The target is quinol monooxygenase YgiN, a small protein from Pseudomonadota. Its binding site combines strands bearing acidic and hydrophobic side chains with neighbouring helices and loops that display arginines.

Target sequence: MNAPLVIIALVRARPGAQAELLAAQTRLVQETRKAPGCIRYELNLSEDGSGRVAFVEQWESPALWQQHMQSPYMQAFRDSAGHLIGEFDLLQMRQAA

Starting antibody Fv: VH: EVQLVESGGGLVQPGGSLRLSCAASGFTFSDYKMNWVRQAPGKGLEWVGQIRYKPIFYTTHYAESVKGRFTISRDDSKNSLYLQMNSLKTEDTAVYYCARLGYGDFGLDYWGQGTTVTVSS VL: DIVMTQTPLSLSVTPGQPASISCKSSQSVVGWFNNILLNWVLQKPGQSPQRLIYEASNRDSGVPDRFSGSGSGTDFTLKISRVEAEDVGVYYCMQQVKGITFGQGTKLEIK

Backbone model:
């Protein structure tokens, strides 16, 4: 029994860009939830006042997650909103329980 | 106003251990990823490693030359960064700098004055 | 491992004249969001290193406009339009796409 791929992506916008980035990220969620292999794709705001957001994702396989990352809609997001991103950290994990 | 002050350097024999500290002030320490960078006498800069922050689980990354021997830790309540150095070699002789990764991952924006570690028989 | 290669390793420049330092990476230093993870650091004699340029072309606060950075992908350049005595020191490029790697350094001296 293969465990799903889990992705945790932490993002902060560049100064002054949080609202614009969040709007673009919200649209990205809508496209991503249609993607083959997407089990869970949630955009969360941190409660610590930092302005950080977290994507909590589950995918059927790493290959399908890589297809998402290479998709036309992800490229469109990168082209239109990538310049708004200040900090980005990503963890690839496997569900253990 | 941002200050980083390293301490704990000294003379140690090969195979020995030493623990370096970096005291941070003038910024919200817990919001920043922190790094150690070293400079051997007469040589260039060499990155030692980085520790992330709480939301990314304090994950650490190390240069290959120190993996398994060096451990980076932090105590956000004390605004302090640490470098535990074990199994020291003569090639670890250097000035060790504490450096902050700038907001937005824009390079190492503030550096301390350095503390000197000498590994010699 | 990403190797950063600087040329030249040493420069001797008459005050008022331009200087140019090349930095080449063994792999692209452009991040996934098209951000350029290439920075320049200056270490003046007897001092700790200091950030000079971030994201290839943005001057840090307090850096004079005679300093400019440019480049893309794997090829980057730091230029000083008119070298002054205070510019002496060692200039390092650094990448942060995979860990952090510095170039060998370029020592700038006044003739």
């Amino acid at each position: 029994m293969n465990a799903p791929l889990v992705i945790i992506a932490l993002v902060r916008a560049r100064p002054g860009a949080q609202a614009e980035l969040l709007a673009a990220q919200t649209r990205l969620v809508q496209e991503t939830r249609k993607a083959p292999g997407c089990i869970r794709y949630e955009l969360n705001l941190s409660e610590d006042g930092s302005g950080r957001v977290a994507f909590v994702e589950q995918w059927e396989s790493p290959a399908l997650w890589q297809q998402h990352m290479q998709s036309p809609y992800m490229q469109a997001f990168r082209d239109s909103a990538g310049h708004l991103i200040g900090e980005f950290d990503l963890l690839q994990m496997r569900q253990a329980a | 106003e941002v200050q980083l002050v390293e301490s704990g350097g000294g003379l140690v024999q090969p195979g020995g251990s030493l623990r370096l500290s970096c005291a941070a002030s003038g910024f919200t320490f817990s919001d920043y990823k922190m790094n150690w960078v070293r400079q051997a006498p007469g040589k260039g800069l060499e990155w030692v490693g980085q520790i992330r922050y709480k939301p990314i689980f304090y994950t650490t990354h190390y240069a290959e030359s120190v993996k398994g021997r060096f451990t980076i830790s932090r105590d956000d309540s004390k605004n302090s960064l640490y470098l535990q150095m074990n199994s020291l070699k003569t090639e670890d002789t250097a000035v060790y700098y504490c450096a902050r990764l700038g907001y937005g991952d824009f390079g190492l924006d503030y550096w301390g004055q350095g503390t000197t570690v000498t590994v010699s028989s | 491992d990403i190797v950063m290669t600087q040329t030249p390793l040493s420069l001797s420049v008459t005050p008022g004249q331009p200087a140019s330092i090349s930095c080449k990476s063994s792999q692209s230093v452009v991040g996934w969001f098209n951000n350029i993870l290439l920075n320049w650091v200056l270490q003046k004699p007897g001092q700790s290193p200091q950030r000079l340029i971030y994201e290839a072309s943005n001057r840090d606060s307090g850096v004079p406009d005679r300093f400019s950075g440019s480049g893309s992908g794997t090829d980057f350049t730091l230029k000083i339009s008119r070298v002054e005595a205070e510019d002496v020191g060692v200039y390092y490029c650094m990448q942060q796409v995979k860990g952090i790697t510095f170039g060998q350094g370029t020592k700038l001296e006044i003739k």

The prefixes H: and L: mark the antibody's heavy and light chains, and unprefixed residues belong to the target. Numbering is sequential along each chain. All structures and outcomes here are predicted rather than measured, so real binding may differ. Each design is compared with the baseline, the best design so far.

## Design 1

Problem: What does H:Tyr53Ile, in CDR-H2, do to the starting antibody?

Solution: Computed binding goes up. Isoleucine keeps the tyrosine's contact with Arg52 but gives up hydrogen bonds to Glu87 and Asp89. H:Pro55 leaves Arg52, while H:Asp31 gains a salt bridge and a backbone hydrogen bond to it, which may outweigh the losses. This becomes the baseline.

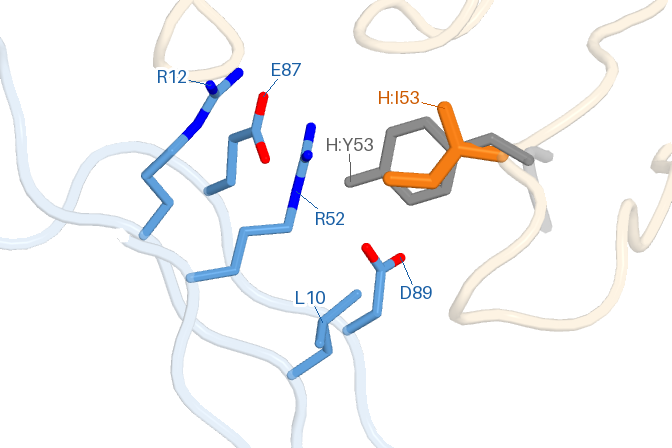
H:Tyr53Ile, with the old side chain gray, the new one orange, and target residues including Arg52, Glu87 and Asp89 blue. Throughout, dashed lines are the polar contacts of just the one model drawn; only those that persist from model to model count as bonds in the text.

## Design 2

Problem: How do H:Tyr32His in CDR-H1 and H:Ile56Met in CDR-H2 fare together?

Solution: The pair is superior by the score, and both carry forward. Neither residue at H:32 touches the target steadily. The longer, flexible methionine keeps isoleucine's contacts with Leu10, Asp89 and Leu91 and adds Leu90. Elsewhere, H:Phe57 reaches Ile8 and H:Asp105 hydrogen-bonds to the Phe88 backbone. Fuller hydrophobic coverage is a plausible cause, but neither mutation can be credited alone.

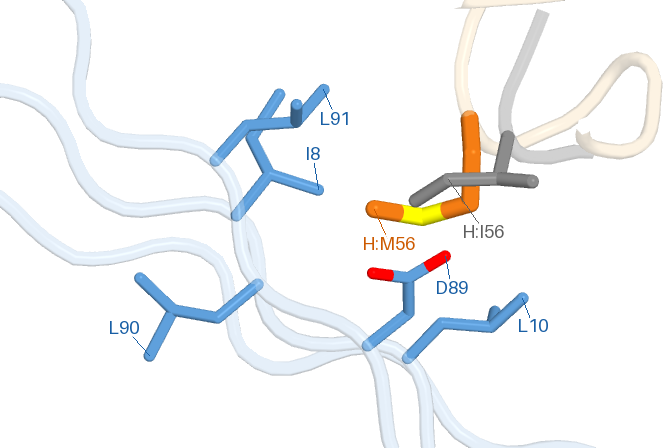
H:Ile56Met with Ile8, Leu10, Asp89, Leu90 and Leu91.

## Design 3

Problem: What follows from pairing H:Phe106Val in CDR-H3 with L:Asn35Gln in CDR-L1?

Solution: Computed binding goes down sharply. In the baseline, H:Phe106 rests against Arg14, which L:Asn35 only grazes. The variant cannot be placed reliably on the target, so its contacts offer no explanation.

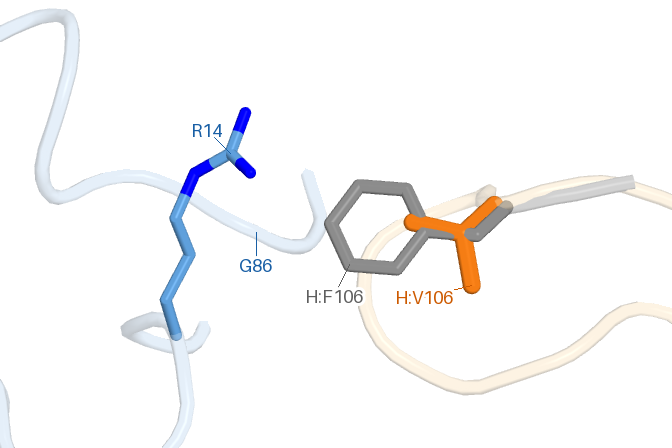
H:Phe106Val, laid onto the earlier pose, with Arg14 and Gly86.

## Design 4

Problem: What is the effect of H:Asp105Thr in CDR-H3?

Solution: It is superior by the score and joins the baseline. The aspartate bonds to the Phe88 backbone but sits against Glu87, another negative charge. Neutral threonine makes no lasting contact, so relief of repulsion probably helps. H:Tyr103 gains packing against Gly86 and Glu87, and H:Gly104 bonds to Gly86 backbone to backbone, although H:Phe106 loses its packing on Arg14 and L:Trp32 its packing on Arg78.

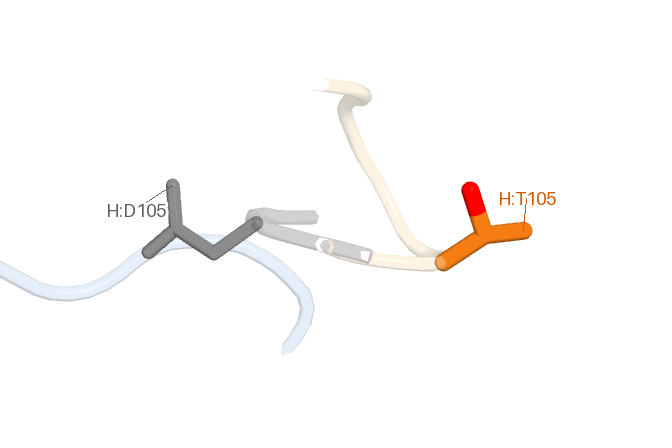
H:Asp105Thr, with the old binder laid onto the new pose and no target residue near enough to draw.

## Design 5

Problem: How does H:Tyr103Leu, in CDR-H3, compare with the baseline?

Solution: It is far inferior by the score. Tyrosine lies against Arg12, Pro15, Gly86 and Glu87 and hydrogen-bonds to the Ala13 backbone. Leucine retains only Glu87, apparently lacking the reach and polar tip to span this patch.

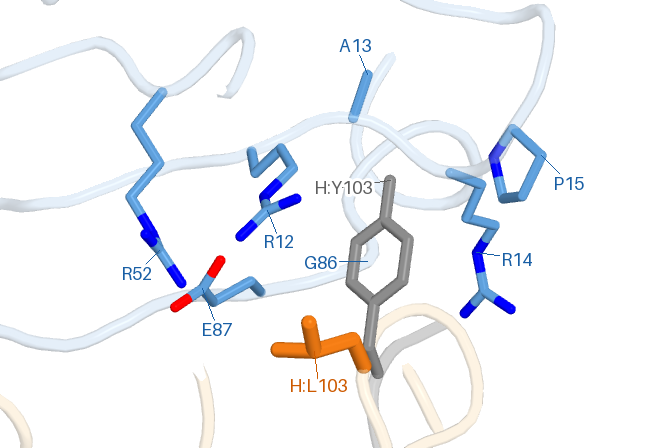
H:Tyr103Leu with Arg12, Ala13, Pro15, Gly86 and Glu87.

## Design 6

Problem: What if H:Tyr103Leu comes with L:Trp32Gln in CDR-L1?

Solution: Computed binding again goes down steeply. Leucine touches only Glu87. Glutamine preserves the tryptophan's Phe88 contact and backbone hydrogen bond to Arg78, but loses Trp65, Met69 and Leu90, a hydrophobic group suited to a large ring. Since leucine alone is already costly, glutamine's share is unclear.

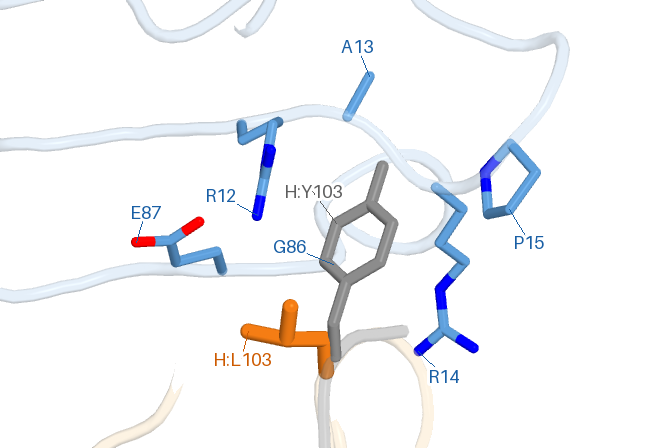
H:Tyr103Leu in the double mutant, with Arg12, Ala13, Pro15 and Glu87.

## Design 7

Problem: Where does H:Tyr103Thr stand?

Solution: It is inferior by the score. Threonine has a hydroxyl but seems too short to use it as tyrosine does: the Ala13 bond disappears, and it only brushes Arg12, Gly86 and Glu87. H:Ile53 also loses the contact it has with Leu10 in the baseline.

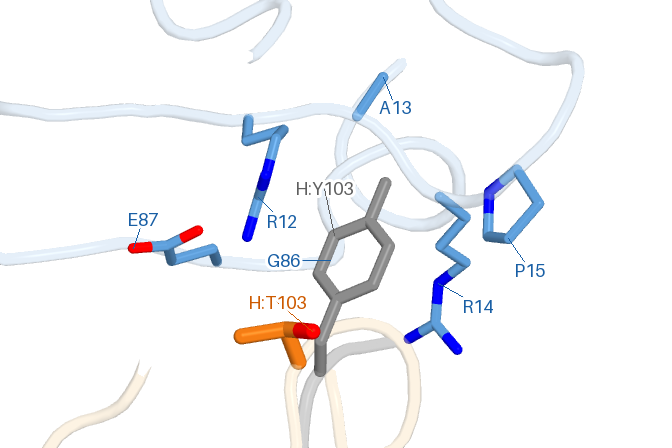
H:Tyr103Thr with Arg12, Ala13, Gly86 and Glu87.

## Design 8

Problem: What happens with H:Arg52His in CDR-H2?

Solution: Computed binding goes down a long way. Histidine still touches Asp89, but a hydrogen bond replaces the arginine's salt bridge, and H:Lys33 stops packing against that aspartate. Shorter and mostly uncharged, histidine is probably a poorer partner for the carboxylate.

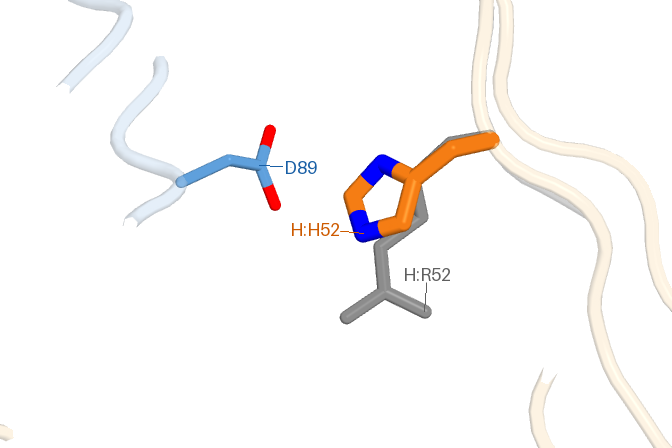
H:Arg52His beside Asp89.

## Design 9

Problem: How does the combination of H:Met56Leu and L:Trp32Asp perform?

Solution: By the score, it is inferior. Leucine keeps methionine's partners except Leu90, while aspartate loses all the tryptophan's packing and retains just the backbone bond to Arg78. Packing also lapses between H:Lys33 and Asp89, H:Ile53 and Leu10, and H:Tyr103 and Glu87. Reduced hydrophobic contact may be responsible, through either mutation or both.

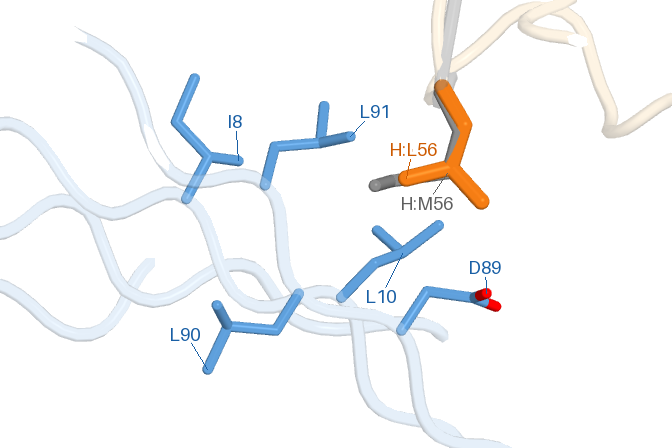
H:Met56Leu with Leu10, Asp89, Leu90 and Leu91.

## Design 10

Problem: What comes of adding a side chain in CDR-H3 with H:Gly104Gln?

Solution: Computed binding goes down. The glycine backbone hydrogen-bonds to Arg14 and Gly86, and glutamine trades both bonds for contact with Pro15. A side chain here may disturb the loop's close fit.

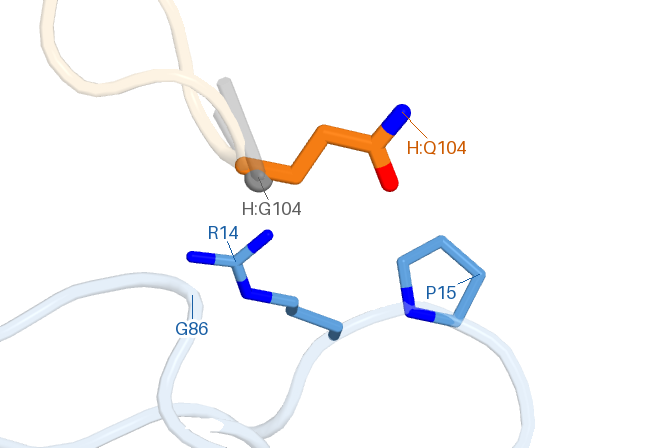
H:Gly104Gln with Arg14, Pro15 and Gly86.

## Design 11

Problem: How does the interface respond to H:Tyr103Val?

Solution: The design is much inferior by the score. Short, branched valine only skims Arg12, Gly86 and Glu87. Losing the ring's broad packing and the Ala13 hydrogen bond is the likely cause.

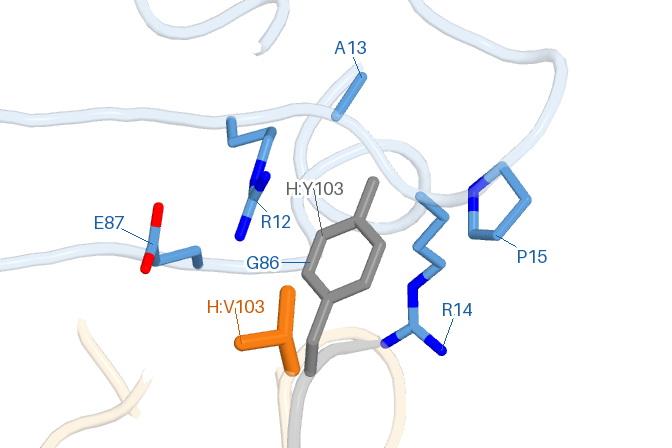
H:Tyr103Val with Arg12, Ala13, Gly86 and Glu87.

## Design 12

Problem: What does L:Asn34Arg do in CDR-L1?

Solution: Computed binding is about unchanged, and the baseline stays. Asparagine lies against Arg78 and hydrogen-bonds to Asp79. Arginine keeps that packing, forms a salt bridge with Asp79 and bonds to Gln75, while L:Trp32 regains packing on Arg78. However, the new positive charge sits near Arg78, and repulsion may cancel the gains.

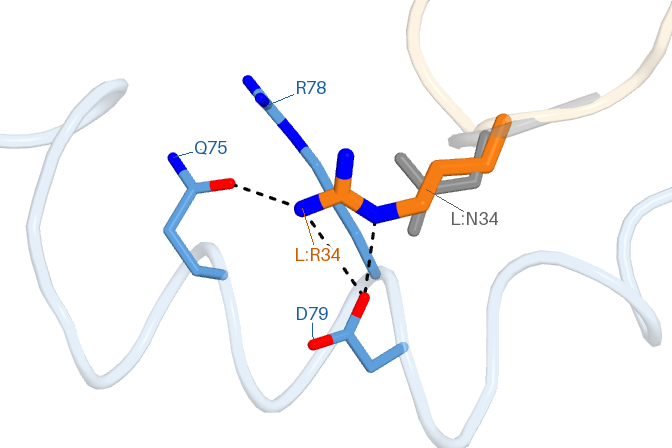
L:Asn34Arg with Gln75, Arg78 and Asp79.

## Design 13

Problem: What is the result of H:Gly104Asp?

Solution: The mutant is inferior by the score. Aspartate keeps the Gly86 backbone bond, touches Glu87 and bonds to the Phe88 backbone, but loses glycine's bond to Arg14. L:Trp32 gains packing on Arg78, whereas H:Ile53 leaves Leu10 and H:Tyr103 leaves Glu87. Both replacements of this glycine lose the Arg14 bond, suggesting that it matters.

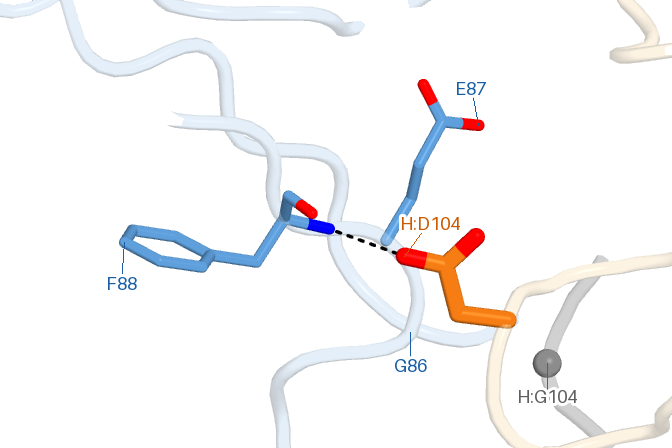
H:Gly104Asp, with the old binder laid onto the new pose, beside Gly86, Glu87 and Phe88.

## Design 14

Problem: How does an aromatic ring fare in L:Asn34Phe?

Solution: Computed binding goes down. Phenylalanine rests against Gln75 and Arg78 but cannot replace asparagine's hydrogen bond to Asp79. As arginine keeps a polar link and holds level, Asp79 appears to favor a polar partner.

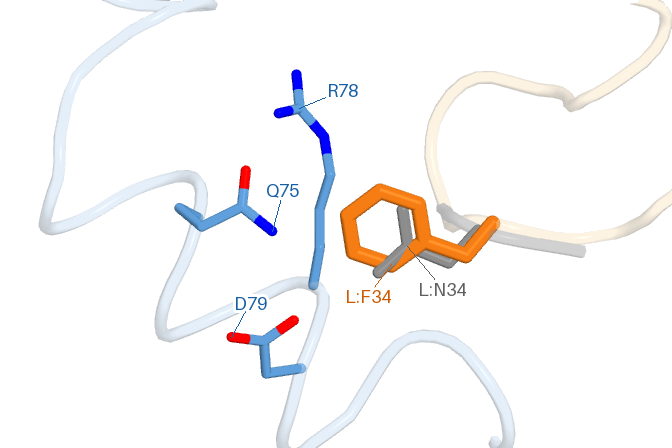
L:Asn34Phe with Gln75, Arg78 and Asp79.

## Design 15

Problem: What about H:Tyr103Ser?

Solution: It proves inferior by the score. Serine hydrogen-bonds to Arg12, which apparently does not make up for the tyrosine's packing and its bond to Ala13.

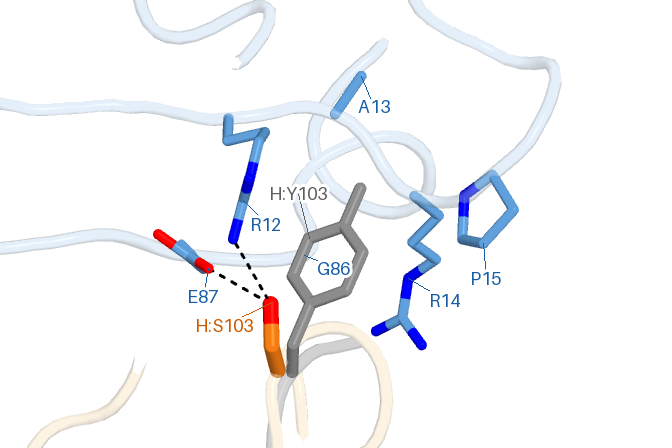
H:Tyr103Ser with Arg12, Ala13, Pro15 and Glu87.

## Design 16

Problem: What happens when H:Tyr103Leu is paired with L:Trp32Asn?

Solution: Computed binding goes down. Leucine keeps only Glu87. Asparagine holds Phe88 and the backbone bond to Arg78 but loses Trp65, Met69 and Leu90, and H:Asp31 loses its backbone bond to Arg52. The contacts do not explain why the drop is milder than with leucine alone.

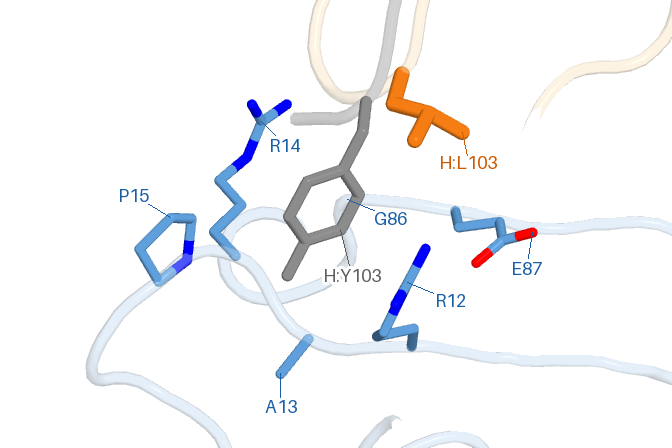
H:Tyr103Leu in this pairing, with Arg12, Ala13, Pro15 and Glu87.

## What the target wants

Design 4 is the best overall, carrying H:Tyr32His, H:Tyr53Ile, H:Ile56Met and H:Asp105Thr. It is far superior to the start by the score, and its interface is predicted with confidence.

Final sequence: VH: EVQLVESGGGLVQPGGSLRLSCAASGFTFSDHKMNWVRQAPGKGLEWVGQIRIKPMFYTTHYAESVKGRFTISRDDSKNSLYLQMNSLKTEDTAVYYCARLGYGTFGLDYWGQGTTVTVSS VL: DIVMTQTPLSLSVTPGQPASISCKSSQSVVGWFNNILLNWVLQKPGQSPQRLIYEASNRDSGVPDRFSGSGSGTDFTLKISRVEAEDVGVYYCMQQVKGITFGQGTKLEIK

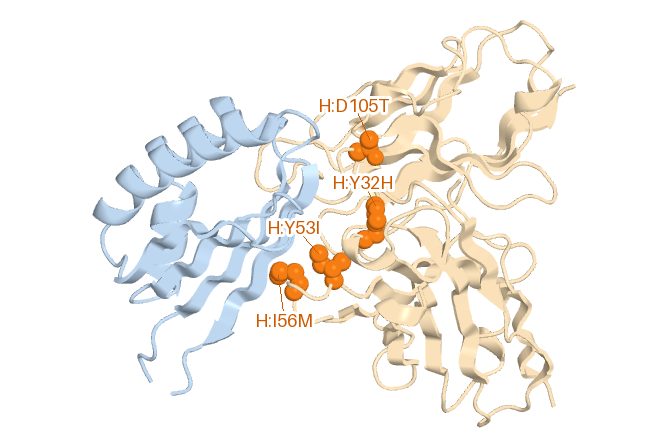
The final complex, with the target pale blue, the binder pale orange and the mutated side chains as orange spheres.

In CDR-H3, the predictions favor tyrosine at H:103, spanning Arg12, Pro15, Gly86 and Glu87 while bonding to Ala13. They also favor glycine at H:104 for backbone hydrogen bonds, and neutral threonine over aspartate at H:105.

Elsewhere, the modelled interface pairs opposite charges: H:Arg52 and H:Lys33 with Asp89, H:Asp31 with Arg52, and L:Glu55 with Arg14. Hydrophobic H:Ile53, H:Pro55, H:Met56 and H:Phe57 cover the strands around Leu10 and Leu91. L:Trp32 meets Trp65, Met69, Phe88 and Leu90, and L:Phe33 meets Gly82, Ile85 and Phe88. Support for the methionine and tryptophan comes only from paired mutations. At L:34, a hydrogen-bond donor for Asp79 is preferred.

The predictions argue against small or aliphatic residues at H:103, a side chain at H:104, negative charge beside Glu87, and giving up the salt bridge from H:Arg52 to Asp89.